User: How does this 67-residue minibinder sit on its target, a UDP-glycosyltransferase domain-containing protein from Malvaceae?

Target: MEDYKNASKHIVVLPFPFGTHTAPLLNIIHQLSDACPNTIFSFLSTQQSNNSNFPNKFHKIKPFNIWDGLPEGYIYRGDPNEPVEYFLKATPGNFIEAIGAVVAETGKPIDCLITDAFYAFGGDIADELNIPWVVLWTAAPRTLFVHAETDFIQVPT

Starting binder: GKSSAMFFFFFDFLWKIAKPALEEIAKRAREKSDLPDDELDELFEELEKEAKDSLFKDSEEMLKFYQ

Modelled complex:
């Protein structure tokens, strides 16, 4: 993609695609994009979440679909934990596969990994890629960034 | 009531996800930070409180899909 070629930095974002997590995280990514005009973001979420959160194309924030972990023909049975359990069983493998596909498709090495705070495995992925890990706690009143080199950044709400 | 029981069922489910992640964050922070242990303890007490407040909201959302 031309947008990836023109960007100086590439950041991959791993949201938690349920409940109250995705929209606040995406709002923070929009703020970062505005502040960092030469950075492109690859937002790796489920198709359902991406369809909901990306009704329009964004220039610097590109959605990519990951497997949601649901078995073929799954029909919601009234237990909201069940889709989350299926999704979590698919992690981190679904994310790791999608990260590889993004790099292969775009040709752009990853400079930073931003993840939802729920993902304990996020640090292991960032270590394997030898890049910083930024952890976002997306609920009000504050967001916490954890850099792999121990910097903490607090973003006011 | 049954609503209260389901709320805590969802909260407990979410806490089982969040707690290991917070523990990993704390582990990495203690390995890498120059801050004294008592300052790190205070930071992570506040993060845990904020996490539980966030999960309260998430649990309310899950109730909407259950009911």
């Amino acid at each position: 993609m031309e947008d990836y070629k023109n960007a100086s930095k590439h950041i991959v974002v791993l949201p938690f695609p349920f409940g109250t997590h995705t929209a606040p995280l995406l709002n923070i990514i929009h703020q970062l994009s505005d502040a960092c005009p030469n950075t492109i973001f690859s937002f790796l979420s489920t198709q359902q979440s991406n369809n909901s959160n990306f009704p329009n194309k964004f220039h610097k924030i590109k959605p990519f679909n990951i497997w949601d972990g649901l078995p073929e023909g799954y029909i919601y049975r009234g237990d909201p934990n069940e889709p989350v359990e299926y999704f979590l069983k698919a992690t981190p493998g679904n994310f790791i596969e999608a990260i590889g596909a993004v790099v292969a498709e775009t040709g752009k090495p990853i400079d930073c990994l931003i993840t939802d705070a729920f993902y304990a495995f996020g640090g292991d992925i960032a270590d394997e890629l030898n890049i910083p890990w930024v952890v976002l706690w997306t609920a009000a009143p504050r967001t916490l960034f954890v850099h792999a080199e121990t910097d903490f950044i607090q973003v006011p709400t | 009531g049954k609503s209260s029981a389901m709320f805590f069922f969802f909260f407990d489910f979410l806490w089982k996800i969040a707690k290991p992640a917070l523990e990993e964050i704390a582990k990495r922070a203690r390995e890498k930070s120059d801050l004294p242990d008592d300052e790190l303890d205070e930071l992570f007490e506040e993060l845990e409180k904020e996490a539980k407040d966030s999960l309260f909201k998430d649990s309310e959302e899950m109730l909407k899909f259950y009911q």

Expert: Its two helices cover a largely nonpolar surface. On the first, Phe10 and Phe13 meet the target helix beginning at Pro80, Ile17, Ala18 and Ala21 surround target Phe118, and Arg28 pairs with target Asp124 and Asp127. The second runs back past target Phe152, Trp137 and His21. All structures and binding effects here are computed estimates awaiting experimental confirmation.

User: What does the first trial, Ile17Val + Glu61Asn in the binder, do?

Expert: Ile17 rests against target Leu88 and Phe118, and Glu61 against target Thr20. The pair is predicted to impair binding. No reliable pose emerges, so contacts cannot explain why.

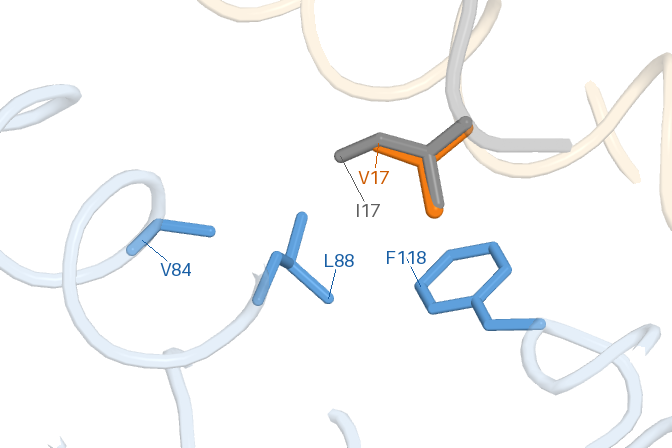
Ile17Val beside target Val84, Leu88 and Phe118, with the old side chain gray, the new orange and target residues blue. In every panel, a dashed line is a polar contact in that particular model; the text counts only contacts that most of the models share.

User: And Phe9Asn + Tyr66Phe?

Expert: Phe9 grazes target Asn81, while Tyr66 lies on target Pro80. This variant is predicted to bind more tightly and becomes the running best, the basis for further mutation. Asn9 stays peripheral, but the pose shifts and Phe66 nestles among target Phe18, Tyr76, Pro80, Pro83 and Val84. That nonpolar patch plausibly suits a ring, though either mutation could contribute.

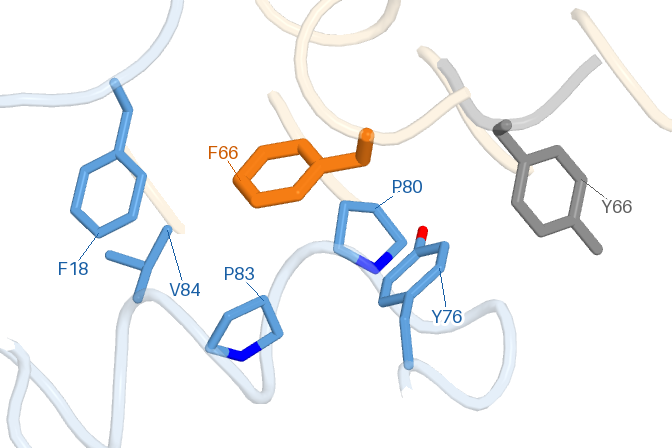
Tyr66Phe among target Phe18, Tyr76, Pro80, Pro83 and Val84, with the old binder overlaid on the new pose.

User: What about Leu22Val + Ala51Ser?

Expert: Leu22 now skims target Ala117 and Trp137, and Ala51 sits against that tryptophan. The calculation disfavors the pair. Val22 meets Trp137, but Ser51 hardly does, and binder Ile25 loses target Trp133. A hydroxyl may suit this greasy surface poorly.

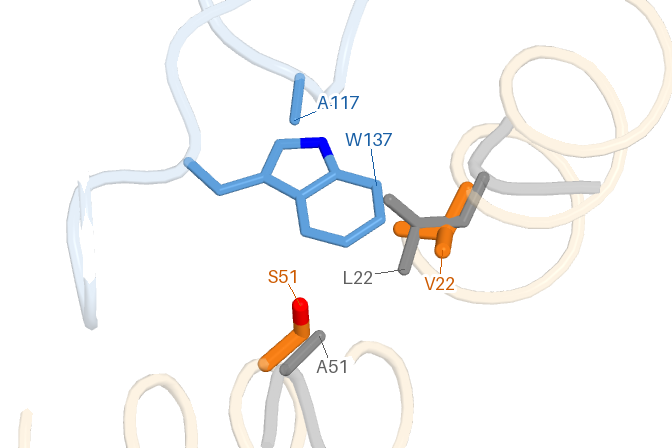
Leu22Val + Ala51Ser near target Ala117 and Trp137.

User: How does Glu50Arg + Phe66Val fare?

Expert: Glu50 brushes target Arg142, and Phe66 fills the patch around target Pro80. These mutations are expected to reduce affinity. Arg50 brings a positive charge near Arg142, while Val66 keeps only target Pro80 and Pro83. Repulsion, lost packing or both could be responsible.

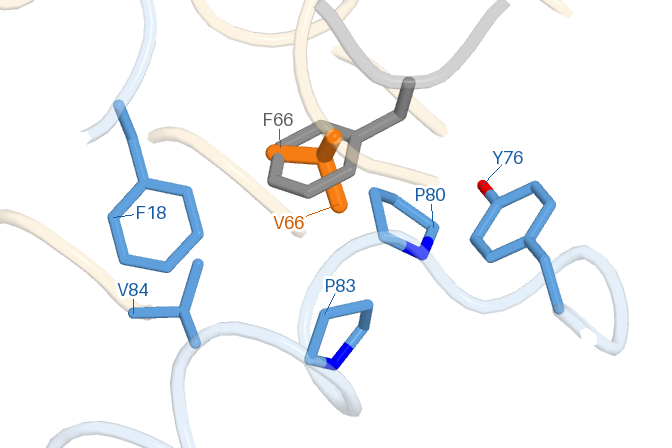
Phe66Val with target Phe18, Tyr76, Pro80, Pro83 and Val84.

User: What happens with Ala21Trp + Asp58Ile?

Expert: Ala21 touches target Phe118, and Asp58, on the second helix, touches target Ala139. The variant is predicted to bind far more weakly, with no dependable placement. Tryptophan may crowd a tight space, or isoleucine may disrupt a polar site.

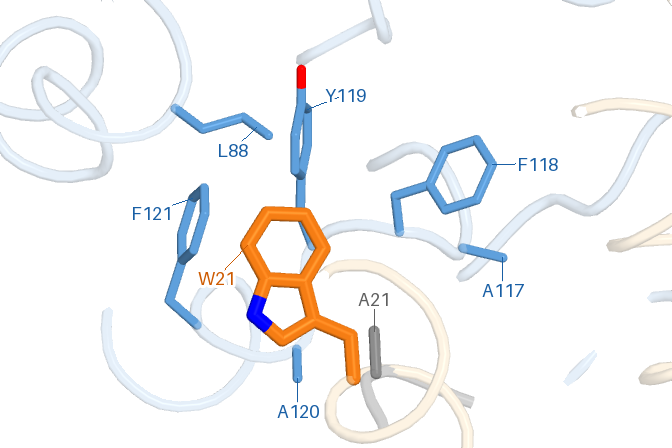
Ala21Trp near target Leu88, Phe118 and Ala120.

User: And Arg28Leu alone?

Expert: Arg28 forms salt bridges with target Asp124 and Asp127, hydrogen-bonds to the target's Gly123 backbone and leans on its Trp133. The mutation is predicted to impair binding. Leu28 retains only Trp133, suggesting that nonpolar contact cannot replace arginine's reach and charge at this acidic spot.

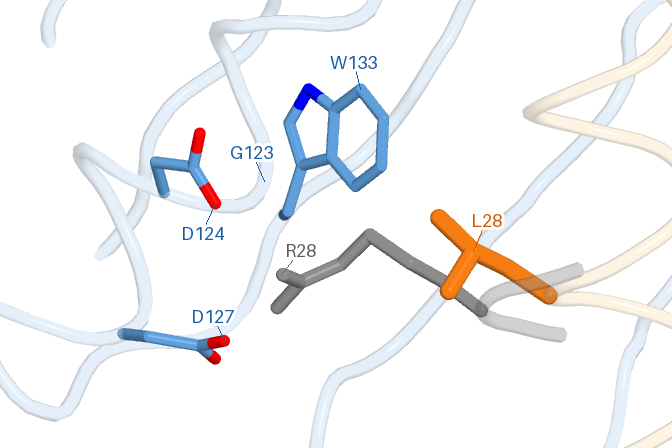
Arg28Leu with target Gly123, Asp124, Asp127 and Trp133.

User: What comes of Ala51Met + Leu63Tyr?

Expert: Both lie on the second helix, Ala51 against target Trp137 and Leu63 against target Pro80. The pair is favored by the calculation and joins the running best. Each keeps its partner, while binder Ala21 gains target Ala120 and binder Met62 gains target Phe18. Larger side chains may cover the tryptophan and proline better, though their contributions cannot be separated.

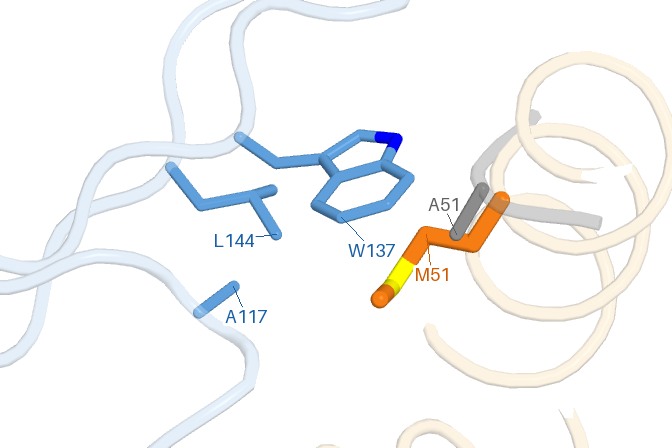
Ala51Met beside target Ala117, Trp137 and Leu144.

User: How about Phe13Leu + Leu55Lys?

Expert: Phe13 spans target Asn81, Val84 and Glu85, and Leu55 contacts target Phe118 and Trp137. This trial is expected to reduce affinity sharply and yields no trustworthy pose. Burying lysine's charge among aromatic rings is probably costly, and losing the Phe13 ring may be too.

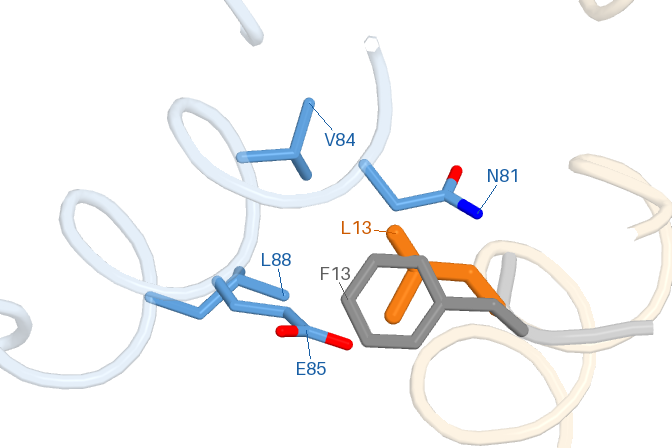
Phe13Leu with target Asn81, Val84, Glu85 and Leu88.

User: And Glu24Ala + Leu55Tyr?

Expert: Glu24 rests on target Ala120, and Leu55 on target Phe118 and Trp137. The calculation strongly disfavors the pair and cannot place the binder with confidence. Tyrosine may be too bulky or polar here, although neither Leu55 replacement is tested alone.

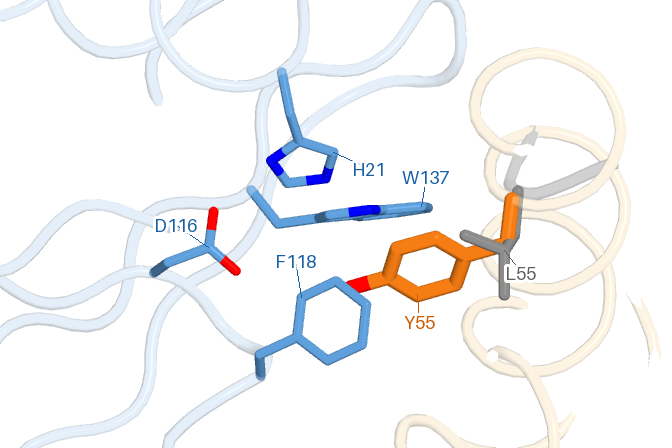
Leu55Tyr near target His21, Asp116, Phe118 and Trp137.

User: What does Ser54Asn + Asp58Asn do?

Expert: Ser54 hydrogen-bonds to target Trp137 and Asp58 to target His21, both also touching target Ala139. The variant is predicted to bind more weakly. Asn54 touches just Ala139 and Asn58 has no lasting partner, so the lost hydrogen bonds are a likely cause.

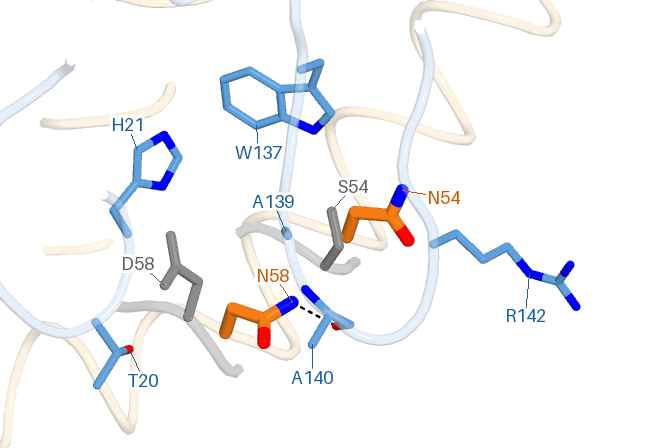
Ser54Asn + Asp58Asn with target His21, Trp137, Ala139 and Ala140.

User: What about Ala18Leu?

Expert: Ala18, on the first helix, touches target Phe118. The mutation is expected to enhance affinity and is carried forward. Leu18 keeps Phe118 and adds target Ala117 and Trp137, apparently filling nonpolar space that alanine's methyl group leaves empty.

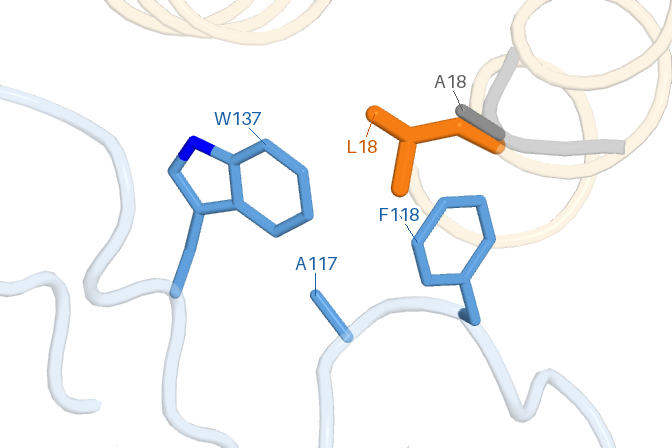
Ala18Leu among target Ala117, Phe118 and Trp137.

User: And Ser33Thr?

Expert: Ser33 sits in the connecting loop without a persistent target contact. Predicted binding is about the same, so the running best stands. Thr33 also lacks a partner, which probably makes its extra methyl irrelevant.

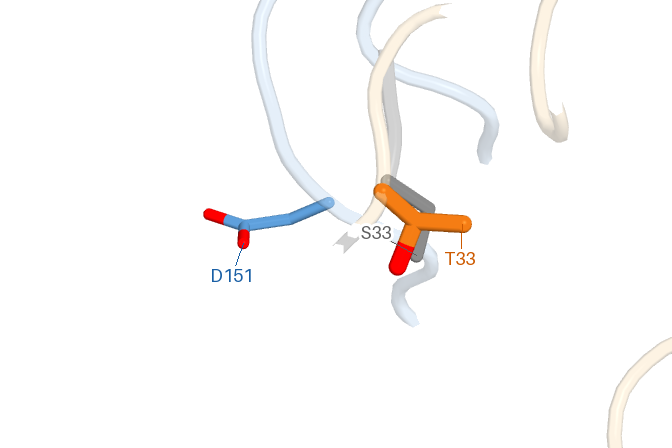
Ser33Thr with target Asp151.

User: How does Met6Ile + Ser54Glu fare?

Expert: Met6 lightly brushes target Gly78, Asp79 and Pro80, while Ser54 bonds to target Trp137 and touches its neighbors Ala139 and Ala140. The pair is predicted to impair binding. Ile6 settles on Pro80, and Glu54 keeps the hydrogen bond but loses Ala139. Elsewhere, binder Glu24 leaves target Ala120 and approaches target Asp124, where repulsion may contribute.

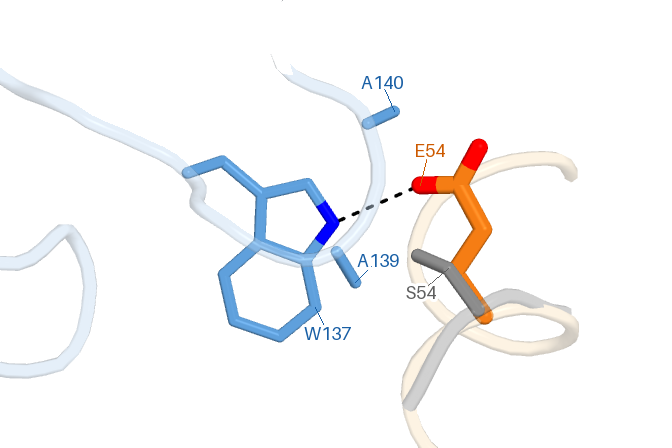
Ser54Glu beside target Trp137, Ala139 and Ala140.

User: And Glu45Lys + Ser54Glu?

Expert: Glu45 has no regular target partner, and Ser54 has the contacts just described. Expected affinity is essentially unchanged, and neither mutation is kept. Lys45 stays unengaged, while Glu54 bonds to target Trp137 and forms a salt bridge with target Arg142. Binder Ile25 loses target Trp133 and Val146, perhaps offsetting that bridge. Glutamate thus seems tolerable here in some contexts.

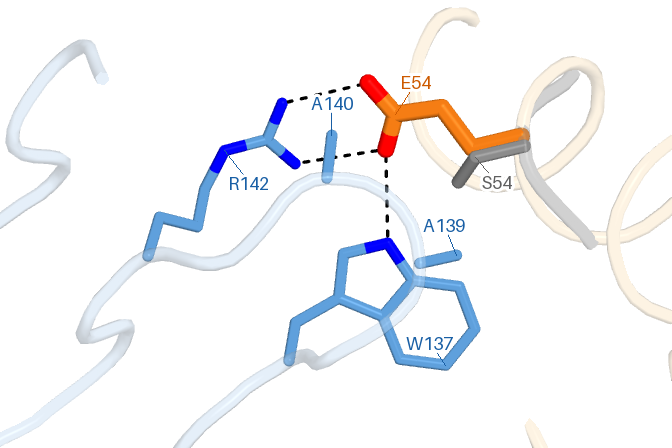
Ser54Glu with target Trp137, Ala139, Ala140 and Arg142.

User: What happens with Tyr63Phe + Phe66Tyr?

Expert: Tyr63 lies on target Pro80, and Phe66 on target Tyr76, Pro80 and Pro83. The calculation has no clear preference, leaving the running best in place. Phe63 keeps Pro80, while Tyr66 moves to target Phe18 and Gly19, hydrogen-bonding to the glycine backbone. Either ring appears workable, so the earlier gain with Phe66 need not reflect a penalty for the hydroxyl.

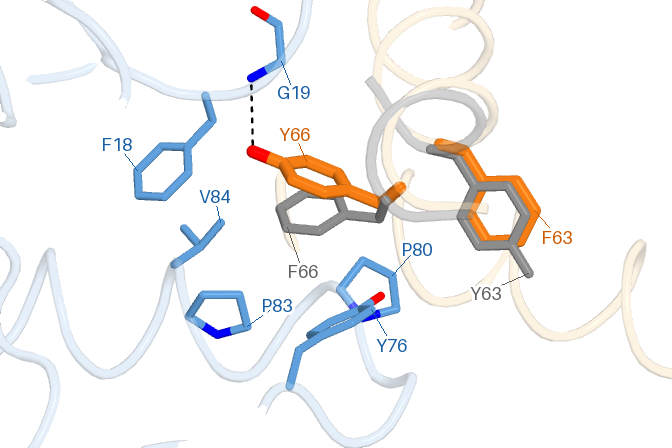
Tyr63Phe + Phe66Tyr near target Phe18, Gly19, Tyr76 and Pro80.

User: How about Phe10Leu?

Expert: Phe10, early in the first helix, rests on target Pro80. The variant is predicted to bind much more weakly. Leu10 still touches Pro80 and adds target Asn81, while binder Asp58 loses its packing against target His21. These contacts do not explain so large an effect, though a flat ring may fit proline especially well.

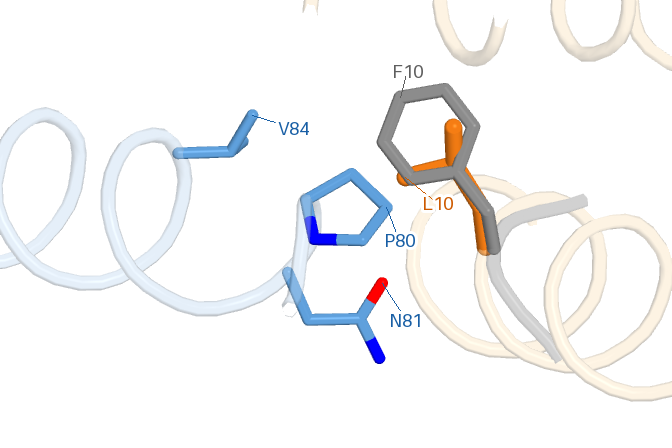
Phe10Leu beside target Pro80, Asn81 and Val84.

User: And Met51Pro?

Expert: Met51 lies against target Trp137 from the middle of the second helix. The mutation is expected to reduce affinity greatly, and no convincing pose remains. Proline lacks the backbone hydrogen a helix needs, so it probably distorts this binding surface.

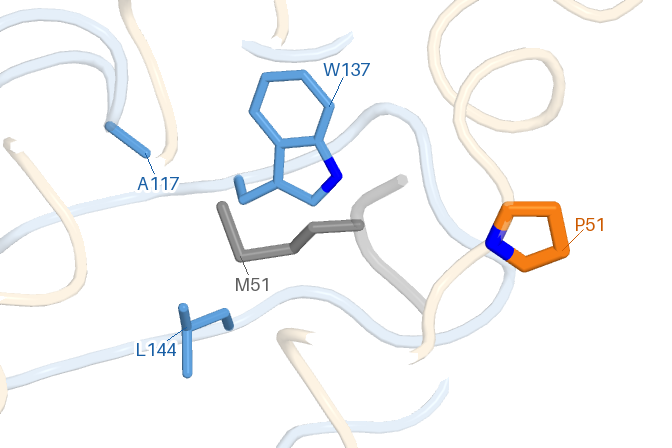
Met51Pro overlaid on the earlier pose, with target Ala117, Trp137 and Leu144.

User: What does Ala5Lys + Ser33Thr do?

Expert: Neither Ala5, near the binder's amino terminus, nor Ser33 consistently meets the target. Predicted binding is effectively unchanged, and the pair is not adopted. Both replacements remain outside the interface, which likely explains it.

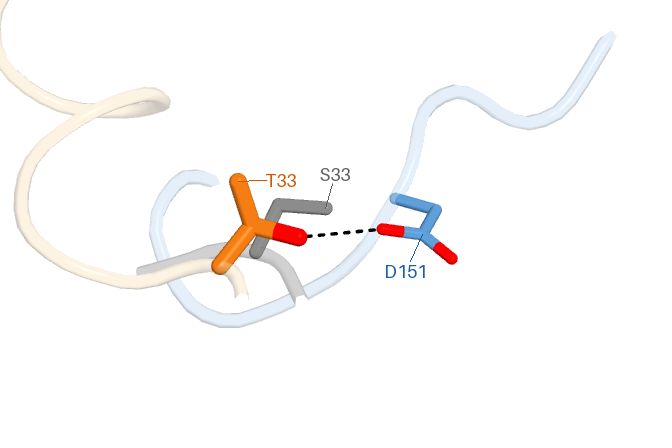
Ser33Thr shown with target Asp151.

User: Which design is best overall?

Expert: The one carrying Phe9Asn + Ala18Leu + Ala51Met + Leu63Tyr + Tyr66Phe is predicted to bind far more tightly than the start, with a confidently modelled interface.

Its sequence: GKSSAMFFNFFDFLWKILKPALEEIAKRAREKSDLPDDELDELFEELEKEMKDSLFKDSEEMYKFFQ

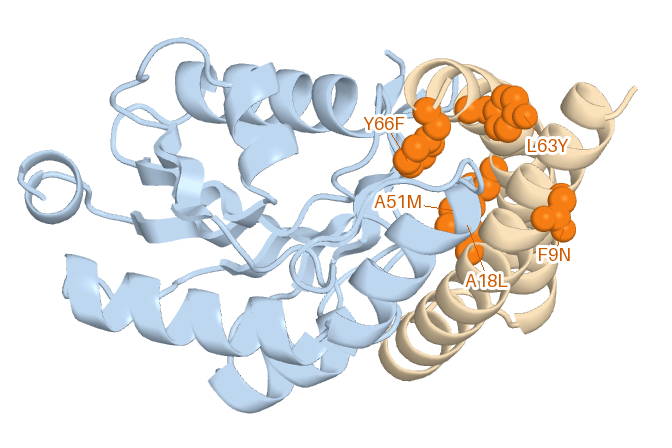
The final complex, with the target pale blue, the binder pale orange and side chains that differ from the start as orange spheres.

User: What does this target want from a binder?

Expert: The predictions favor nonpolar coverage of target Phe118 and Trp137 by binder Ile17, Leu18, Ala21, Met51 and Leu55, with Leu18 the only gain shown in isolation. Around target Pro80 they favor aromatic rings, most clearly at binder position 10 and probably at 13, 63 and 66. They also favor polar anchors: binder Arg28 facing target Asp124 and Asp127, and hydrogen-bonding partners at binder positions 54 and 58 for target Trp137 and His21.

They disfavor leucine at binder positions 10 and 28 and proline at 51. Paired mutations suggest, less firmly, avoiding smaller side chains at 17 and 66, bulk at 21, positive charge at 50, charge or bulk at 55, and loss of aspartate at 58.